The target is a pyridoxamine 5'-phosphate oxidase family protein.

Target sequence: MDDPVASVRRALERNRYMVLGTTEPDGTARLSPVFFTHTDARTFYWVSSPDAQHSRNLTARPKVSLVIFDGDKPPVEDKDAVYISATAEQVPDEELEATCPTAFTDSERRGARAFTPHELTGDADLRLYRATAQTHEIHLRGKDPANKKNVDTRLRVDLP

Starting binder sequence: MDLDEFHKFMKGMKFTRENYEKLLKIYRKLSKEVKKAIKKADKKDKKKLEKKLKKVQDYLQFMYFIIQ

Co-folded model of the target and the binder:
Amino acid sequence: MDDPVASVRRALERNRYMVLGTTEPDGTARLSPVFFTHTDARTFYWVSSPDAQHSRNLTARPKVSLVIFDGDKPPVEDKDAVYISATAEQVPDEELEATCPTAFTDSERRGARAFTPHELTGDADLRLYRATAQTHEIHLRGKDPANKKNVDTRLRVDLP
Amino acid sequence: MDLDEFHKFMKGMKFTRENYEKLLKIYRKLSKEVKKAIKKADKKDKKKLEKKLKKVQDYLQFMYFIIQ
């Protein structure tokens, strides 16, 4: 097995979209693909309508799950996947001036755009969201020498 | 409208489902013309057109997910 930290970083660099897992009022899981950016795999950002169901879900129940994986690769190639437990929130309006430069640093290169604070507050249709990661796990194949169970499992990764 | 003009036009629009559906209609017509042009282009122009088409497609995908 390669360096687990490198596996996390490759998954995040290679992929523009993540699956955001939120909890419905009745406890049902909701999975929502979102275009994301991140800082050091610790803080994840996306833009959504506050009226989107996943936005309402996380406002009421802020514990979320994130999955980023190489869905565009054939099964025989090296693929990375990272599974993240996190707490999510709408970025407070007073933090937008400081946060937007960080959240959108690389957006144009990744096929998106940067947003200004004005576009994300007031009567704007959209808001900025962030998730702060608590844990990171990677997929560990059953054949991996580090995997003593011989079935696919997950490995907890401690980032520096 | 060429691909660069279309890309700029897309970036100027408000993110709504109605606007996205309008953009898809324009894109479908434009992409047929661009694919014909790609078939006729020499190697240098073909590569340039393919890059521009992918850029447009990436932004349409981005818009799709933001308006969900």

All structures and outcomes here are model predictions, with no experiment behind them.

## Variant 1: K54D

K54, on the binder's third helix, lies close to the target's R16, which is also positive. Once K54D is made, the predicted interaction is severely undermined. No reliable binding pose emerges, so contacts cannot explain why an apparently helpful charge reversal fails.

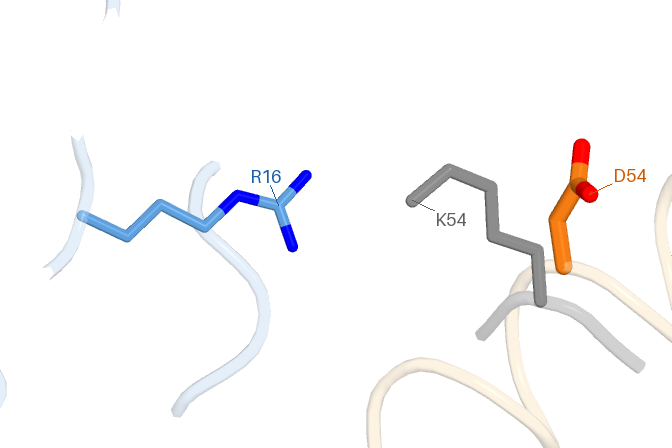
K54D overlaid on the earlier pose near target R16, with the old side chain gray, the new one orange and target residues blue. Only one of the repeated predictions is pictured each time, with dashes for its possible hydrogen bonds; only those that persist from model to model count as bonds in the text.

## Variant 2: D58W

One turn along, binder D58 forms a salt bridge with target R16. D58W is predicted to be strongly affinity-reducing. The binder cannot be placed with confidence, perhaps because a bulky, neutral ring cannot replace the charge pair.

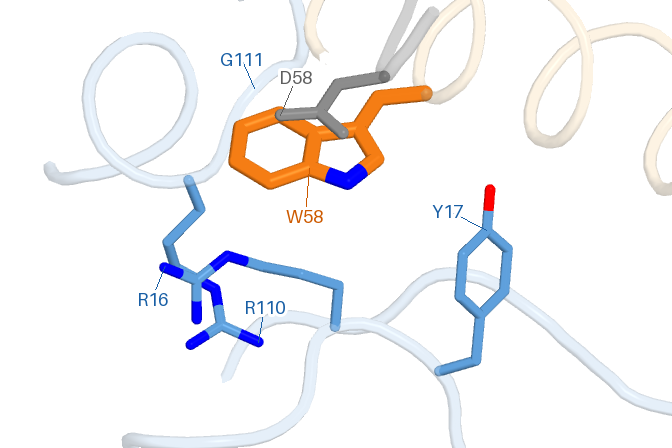
D58W with target R16, Y17, R110 and G111.

## Variant 3: K11T/K14M/F62L/F65E

Binder K11 and K14 form salt bridges with target E108 and D125, respectively. F62 meets target Y17, F35, A112, R113 and F115, while F65 rests on target Y17 and P33. Carrying these replacements, the binder has a far weaker predicted interaction than the starting design. Its pose is uncertain, and lost charge pairs or lost aromatic packing could be responsible.

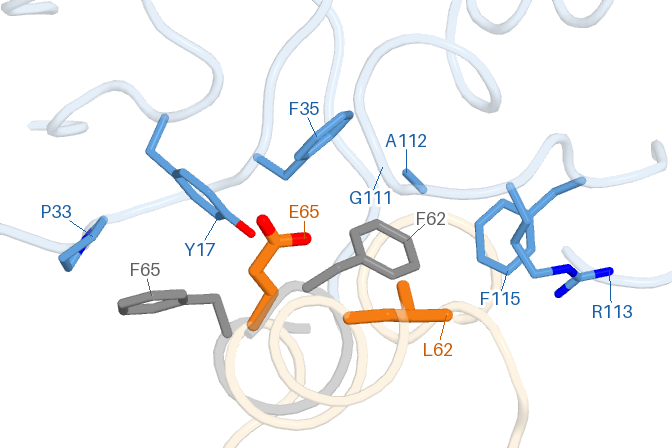
F62L/F65E overlaid on the earlier pose, with target Y17, P33, F35 and F115.

## Variant 4: D58L

Leucine replaces the binder aspartate that pairs with target R16. With D58L, the binder is expected to hold the target much less firmly. No dependable pose results. Since leucine is close to aspartate in size, the missing charge seems a better explanation than bulk for both D58 results.

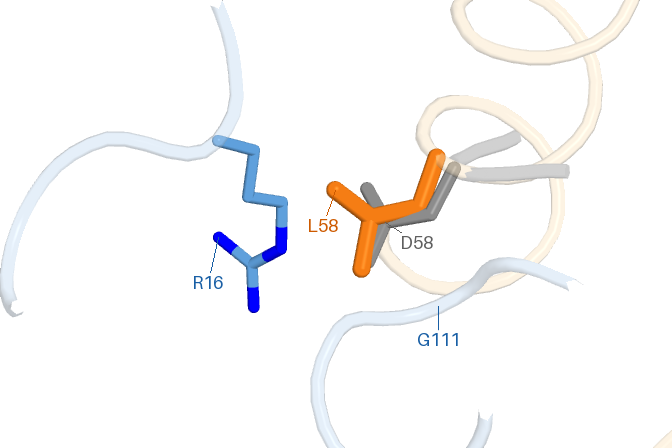
D58L with target R16 and G111.

## Variant 5: I66T

Binder I66, near the end of helix 3, contacts target V47, F115 and L126. I66T is predicted to leave the binder better able to bind, and it is carried forward.

Threonine keeps V47 and L126 but leaves F115. Target R113 gains a hydrogen bond from binder Y59 and loses its packing with binder F15 and F62. A smaller side chain may let the neighbors settle differently.

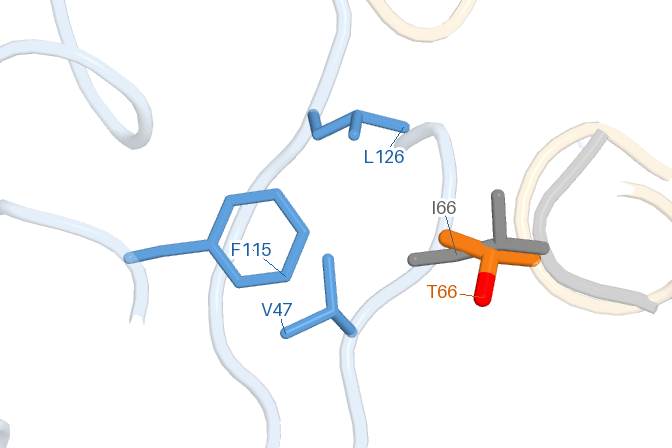
I66T with target V47, F115 and L126.

## Variant 6: F15I

F15, in a binder loop, lies against target F115 and L126. For F15I, predicted affinity is higher than for the best design so far, so it joins I66T. Isoleucine keeps both partners, suggesting that a compact hydrophobic group fits this patch more comfortably than a ring.

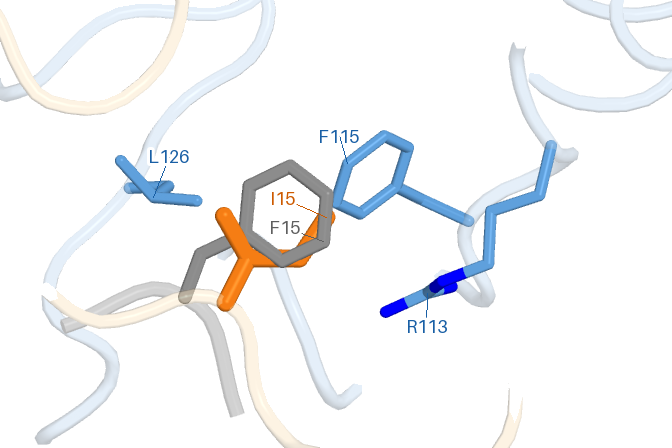
F15I with target R113, F115 and L126.

## Variant 7: T66W

In the best design so far, binder T66 touches target L126. Once T66W is made, the modelled interaction is greatly weakened. No convincing pose remains, consistent with limited room at a position where shrinking isoleucine helps.

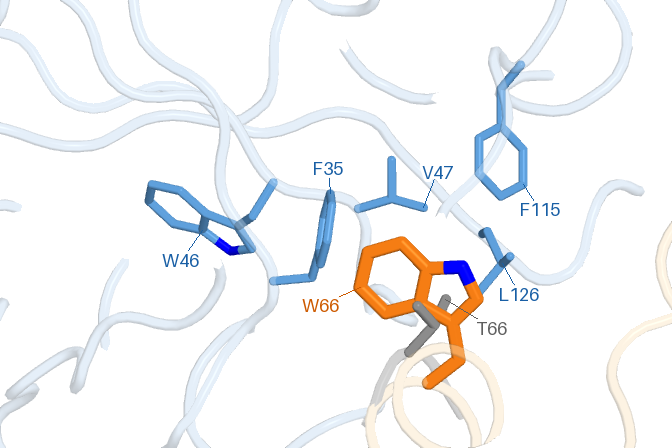
T66W with target F35, W46, V47, F115 and L126.

## Variant 8: K11R/D58S/Y59K/F62L

Binder K11 and D58 pair with target E108 and R16. Y59 lies on target A112 and R113, hydrogen bonding to the latter, and F62 contacts target Y17, F35, A112 and F115. The combination is computed to be sharply affinity-reducing. The pose is unresolved. Removing the acid and the rings plausibly hurts, but no single replacement can be blamed.

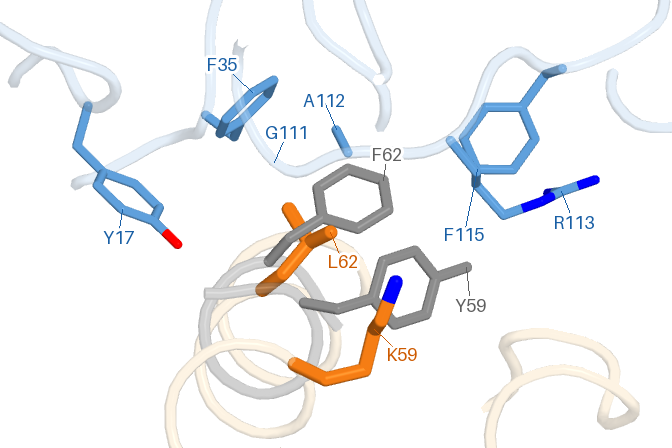
Y59K/F62L with target Y17, F35, A112, R113 and F115.

## Variant 9: I15W

Binder I15 sits against target F115 and L126. Carrying I15W, the binder forms a much weaker predicted interaction than the best design so far.

Tryptophan keeps those contacts, and both it and binder F62 now press on target R113, which loses its hydrogen bond with binder Y59. The large ring may crowd this target loop, so extra contact need not mean a better fit.

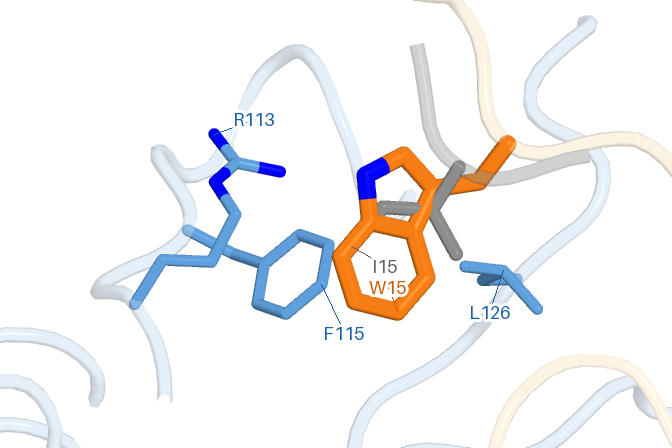
I15W with target R113, F115 and L126.

## Variant 10: Y59F

Binder Y59 covers target A112 and R113 and hydrogen bonds to R113. With Y59F, the binder is predicted to hold the target about as firmly, and the best design so far stands. The packing survives without the hydrogen bond, so the hydroxyl looks dispensable. Losing that bond is therefore unlikely to explain I15W by itself.

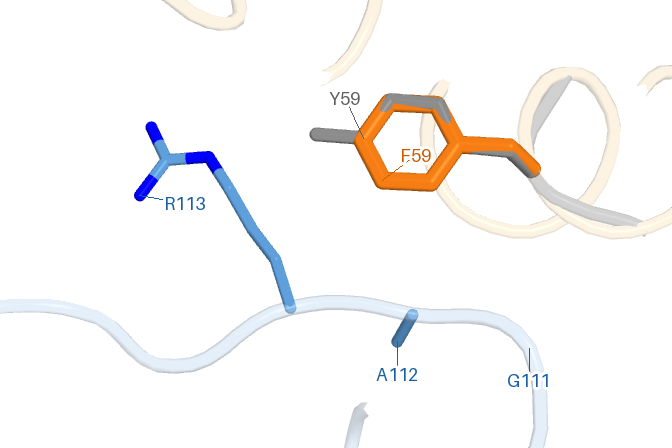
Y59F with target G111, A112 and R113.

## Variant 11: Y59F/Q61K/F62W/I67L

On binder helix 3, Y59 contacts target A112 and R113, Q61 touches target Y17, and I67 has no consistent partner. F62 makes a backbone hydrogen bond with target Y17 and nestles against F35, A112 and F115. This variant is expected to be better able to bind, and all four replacements are kept.

F59 and K61 preserve the earlier packing, while L67 still lacks a regular contact. W62 retains the partners of F62 and adds target R113, which also gains packing from binder I15 and backbone hydrogen bonds with binder K11 and M13. The larger ring may help seat the target loop, although this variant does not isolate its effect.

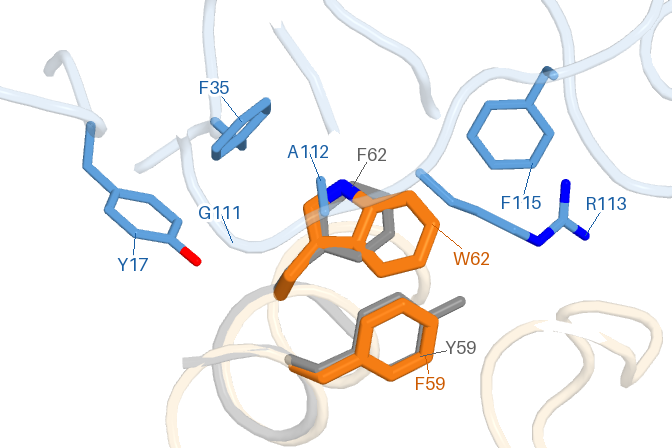
Y59F/F62W with target Y17, F35, A112, R113 and F115.

## Variant 12: K11T/M13F/I15F/F65Y

Binder K11 pairs with target E108 and, like M13, makes a backbone hydrogen bond with target R113. I15 touches target R113, F115 and L126, and F65 touches target Y17 and P33. Predicted affinity for this variant is lower than for the best design so far.

Y65 keeps its partners, but T11 and F13 only graze R113, F15 loses it, and the salt bridge disappears. A looser grip around R113 and E108 is the likely cost.

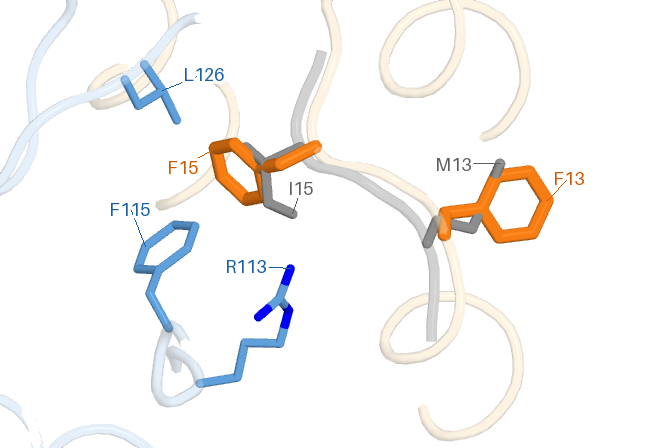
M13F/I15F with target R113, F115 and L126.

## Variant 13: I15L/D58E/K61H/T66F

Binder I15 contacts target R113, F115 and L126, while D58, K61 and T66 meet target R16, Y17 and V47, respectively. Once these replacements are made, the predicted interaction is badly undermined. There is no trustworthy pose to inspect. A ring at 66 is a suspect, given T66W, but the other changes may contribute.

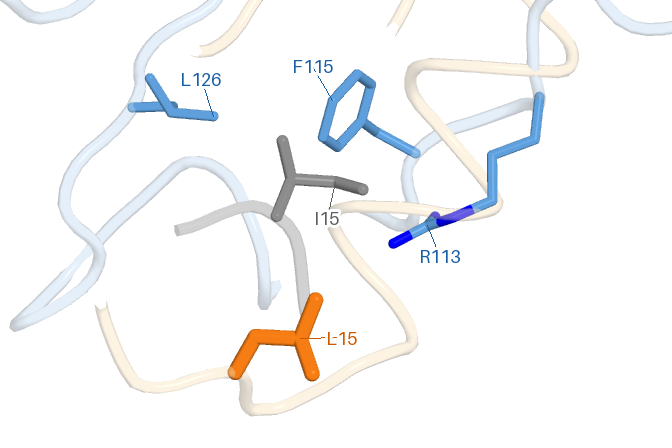
I15L overlaid on the earlier pose, with target R113, F115 and L126.

## Variant 14: M13T

Binder loop residue M13 makes a backbone hydrogen bond with target R113. M13T is modelled as roughly affinity-neutral and is not adopted. Threonine only brushes R113, which suggests that neither methionine nor this particular bond is essential.

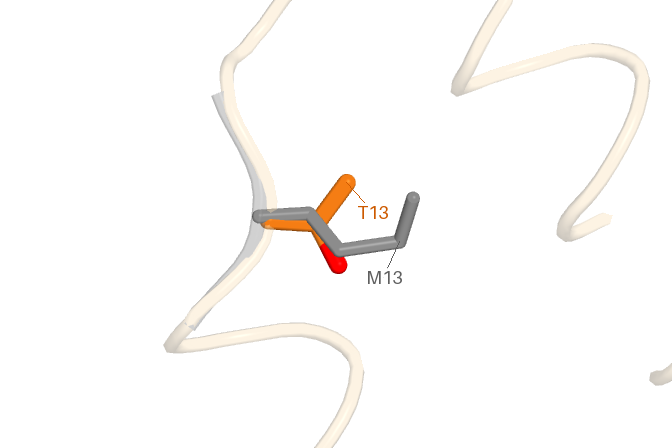
M13T, with no target residue near enough to be drawn.

## Variant 15: W62Y

Binder W62 lies against target F35, A112, R113 and F115, with a backbone hydrogen bond to Y17. With W62Y, the binder is predicted to hold the target less firmly.

Tyrosine keeps Y17, F35 and A112 but loses R113 and F115, and binder K11 and M13 lose their backbone bonds to R113. This supports the idea that tryptophan's broad ring spans the site and steadies the target loop.

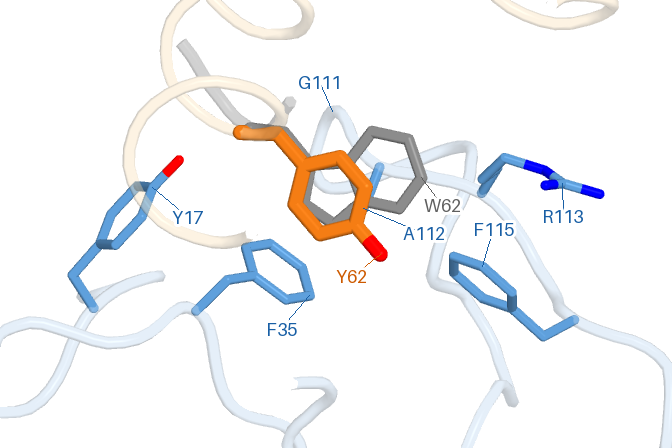
W62Y with target Y17, F35, A112, R113 and F115.

## Variant 16: F59A

Binder F59 rests on target A112 and R113. F59A is expected to leave the binder far less able to bind. Alanine scarcely reaches target G111 and the pose shifts, separating binder K11 from target E108 and binder I15 from target F115. Taken with Y59F, this suggests that the ring holds the binder in register.

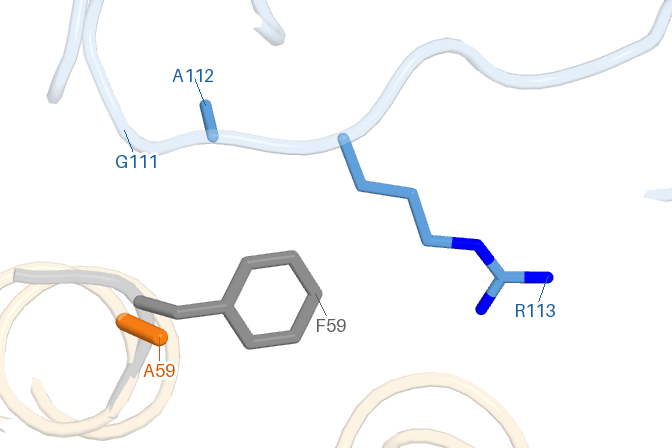
F59A with target G111, A112 and R113.

## Variant 17: I15L/R28K/S31A/K61P

Binder I15 touches target R113, F115 and L126, and K61 touches target Y17. R28 and S31, on binder helix 2, make no lasting target contact. Computed affinity for this variant is lower than for the best design so far.

K28 and A31 remain without steady partners, L15 loses R113, and P61 hardly meets Y17. The backbone bonds from binder K11 and M13 to R113 also go. Proline may distort helix 3, though leucine's different shape could matter too.

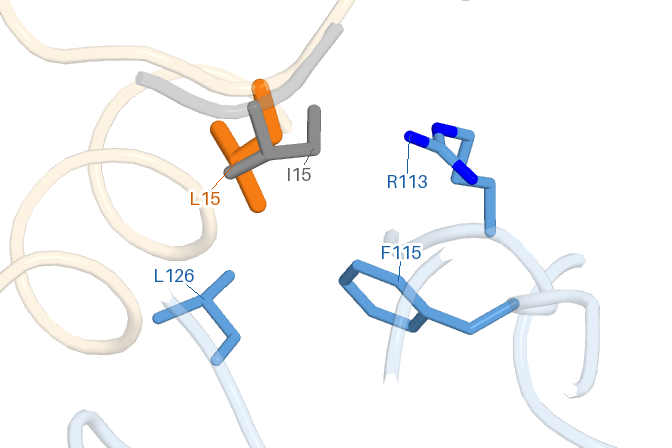
I15L with target R113, F115 and L126.

## The final design and what the target wants

The overall best is variant 11, which differs from the start by F15I/Y59F/Q61K/F62W/I66T/I67L. It is predicted to bind far better than the starting design, with a confidently modelled interface.

Final binder sequence: MDLDEFHKFMKGMKITRENYEKLLKIYRKLSKEVKKAIKKADKKDKKKLEKKLKKVQDFLKWMYFTLQ

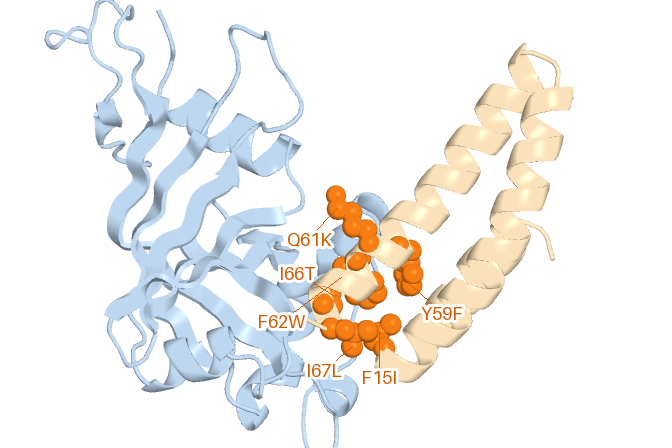
The whole final complex, with the target pale blue, the binder pale orange and side chains that differ from the start as orange spheres.

The predictions favor an aromatic face on binder helix 3. That means tryptophan at 62 to reach from target F35 to R113 and F115, and phenylalanine or tyrosine at 59 against target A112 and R113. Binder F65 covers target Y17 and P33, though it is never varied alone.

Beside these rings, compact side chains fare best: isoleucine at binder 15 against target R113, F115 and L126, and threonine at 66 against target V47. The predictions also favor keeping binder D58 paired with target R16 and retaining K54, despite its like charge. The salt bridge from binder K11 to target E108 looks useful, on less direct evidence.

They disfavor large rings at binder 15 or 66, hydrophobic replacements at 58, aspartate at 54, loss of the ring at 59 and, more tentatively, proline within helix 3.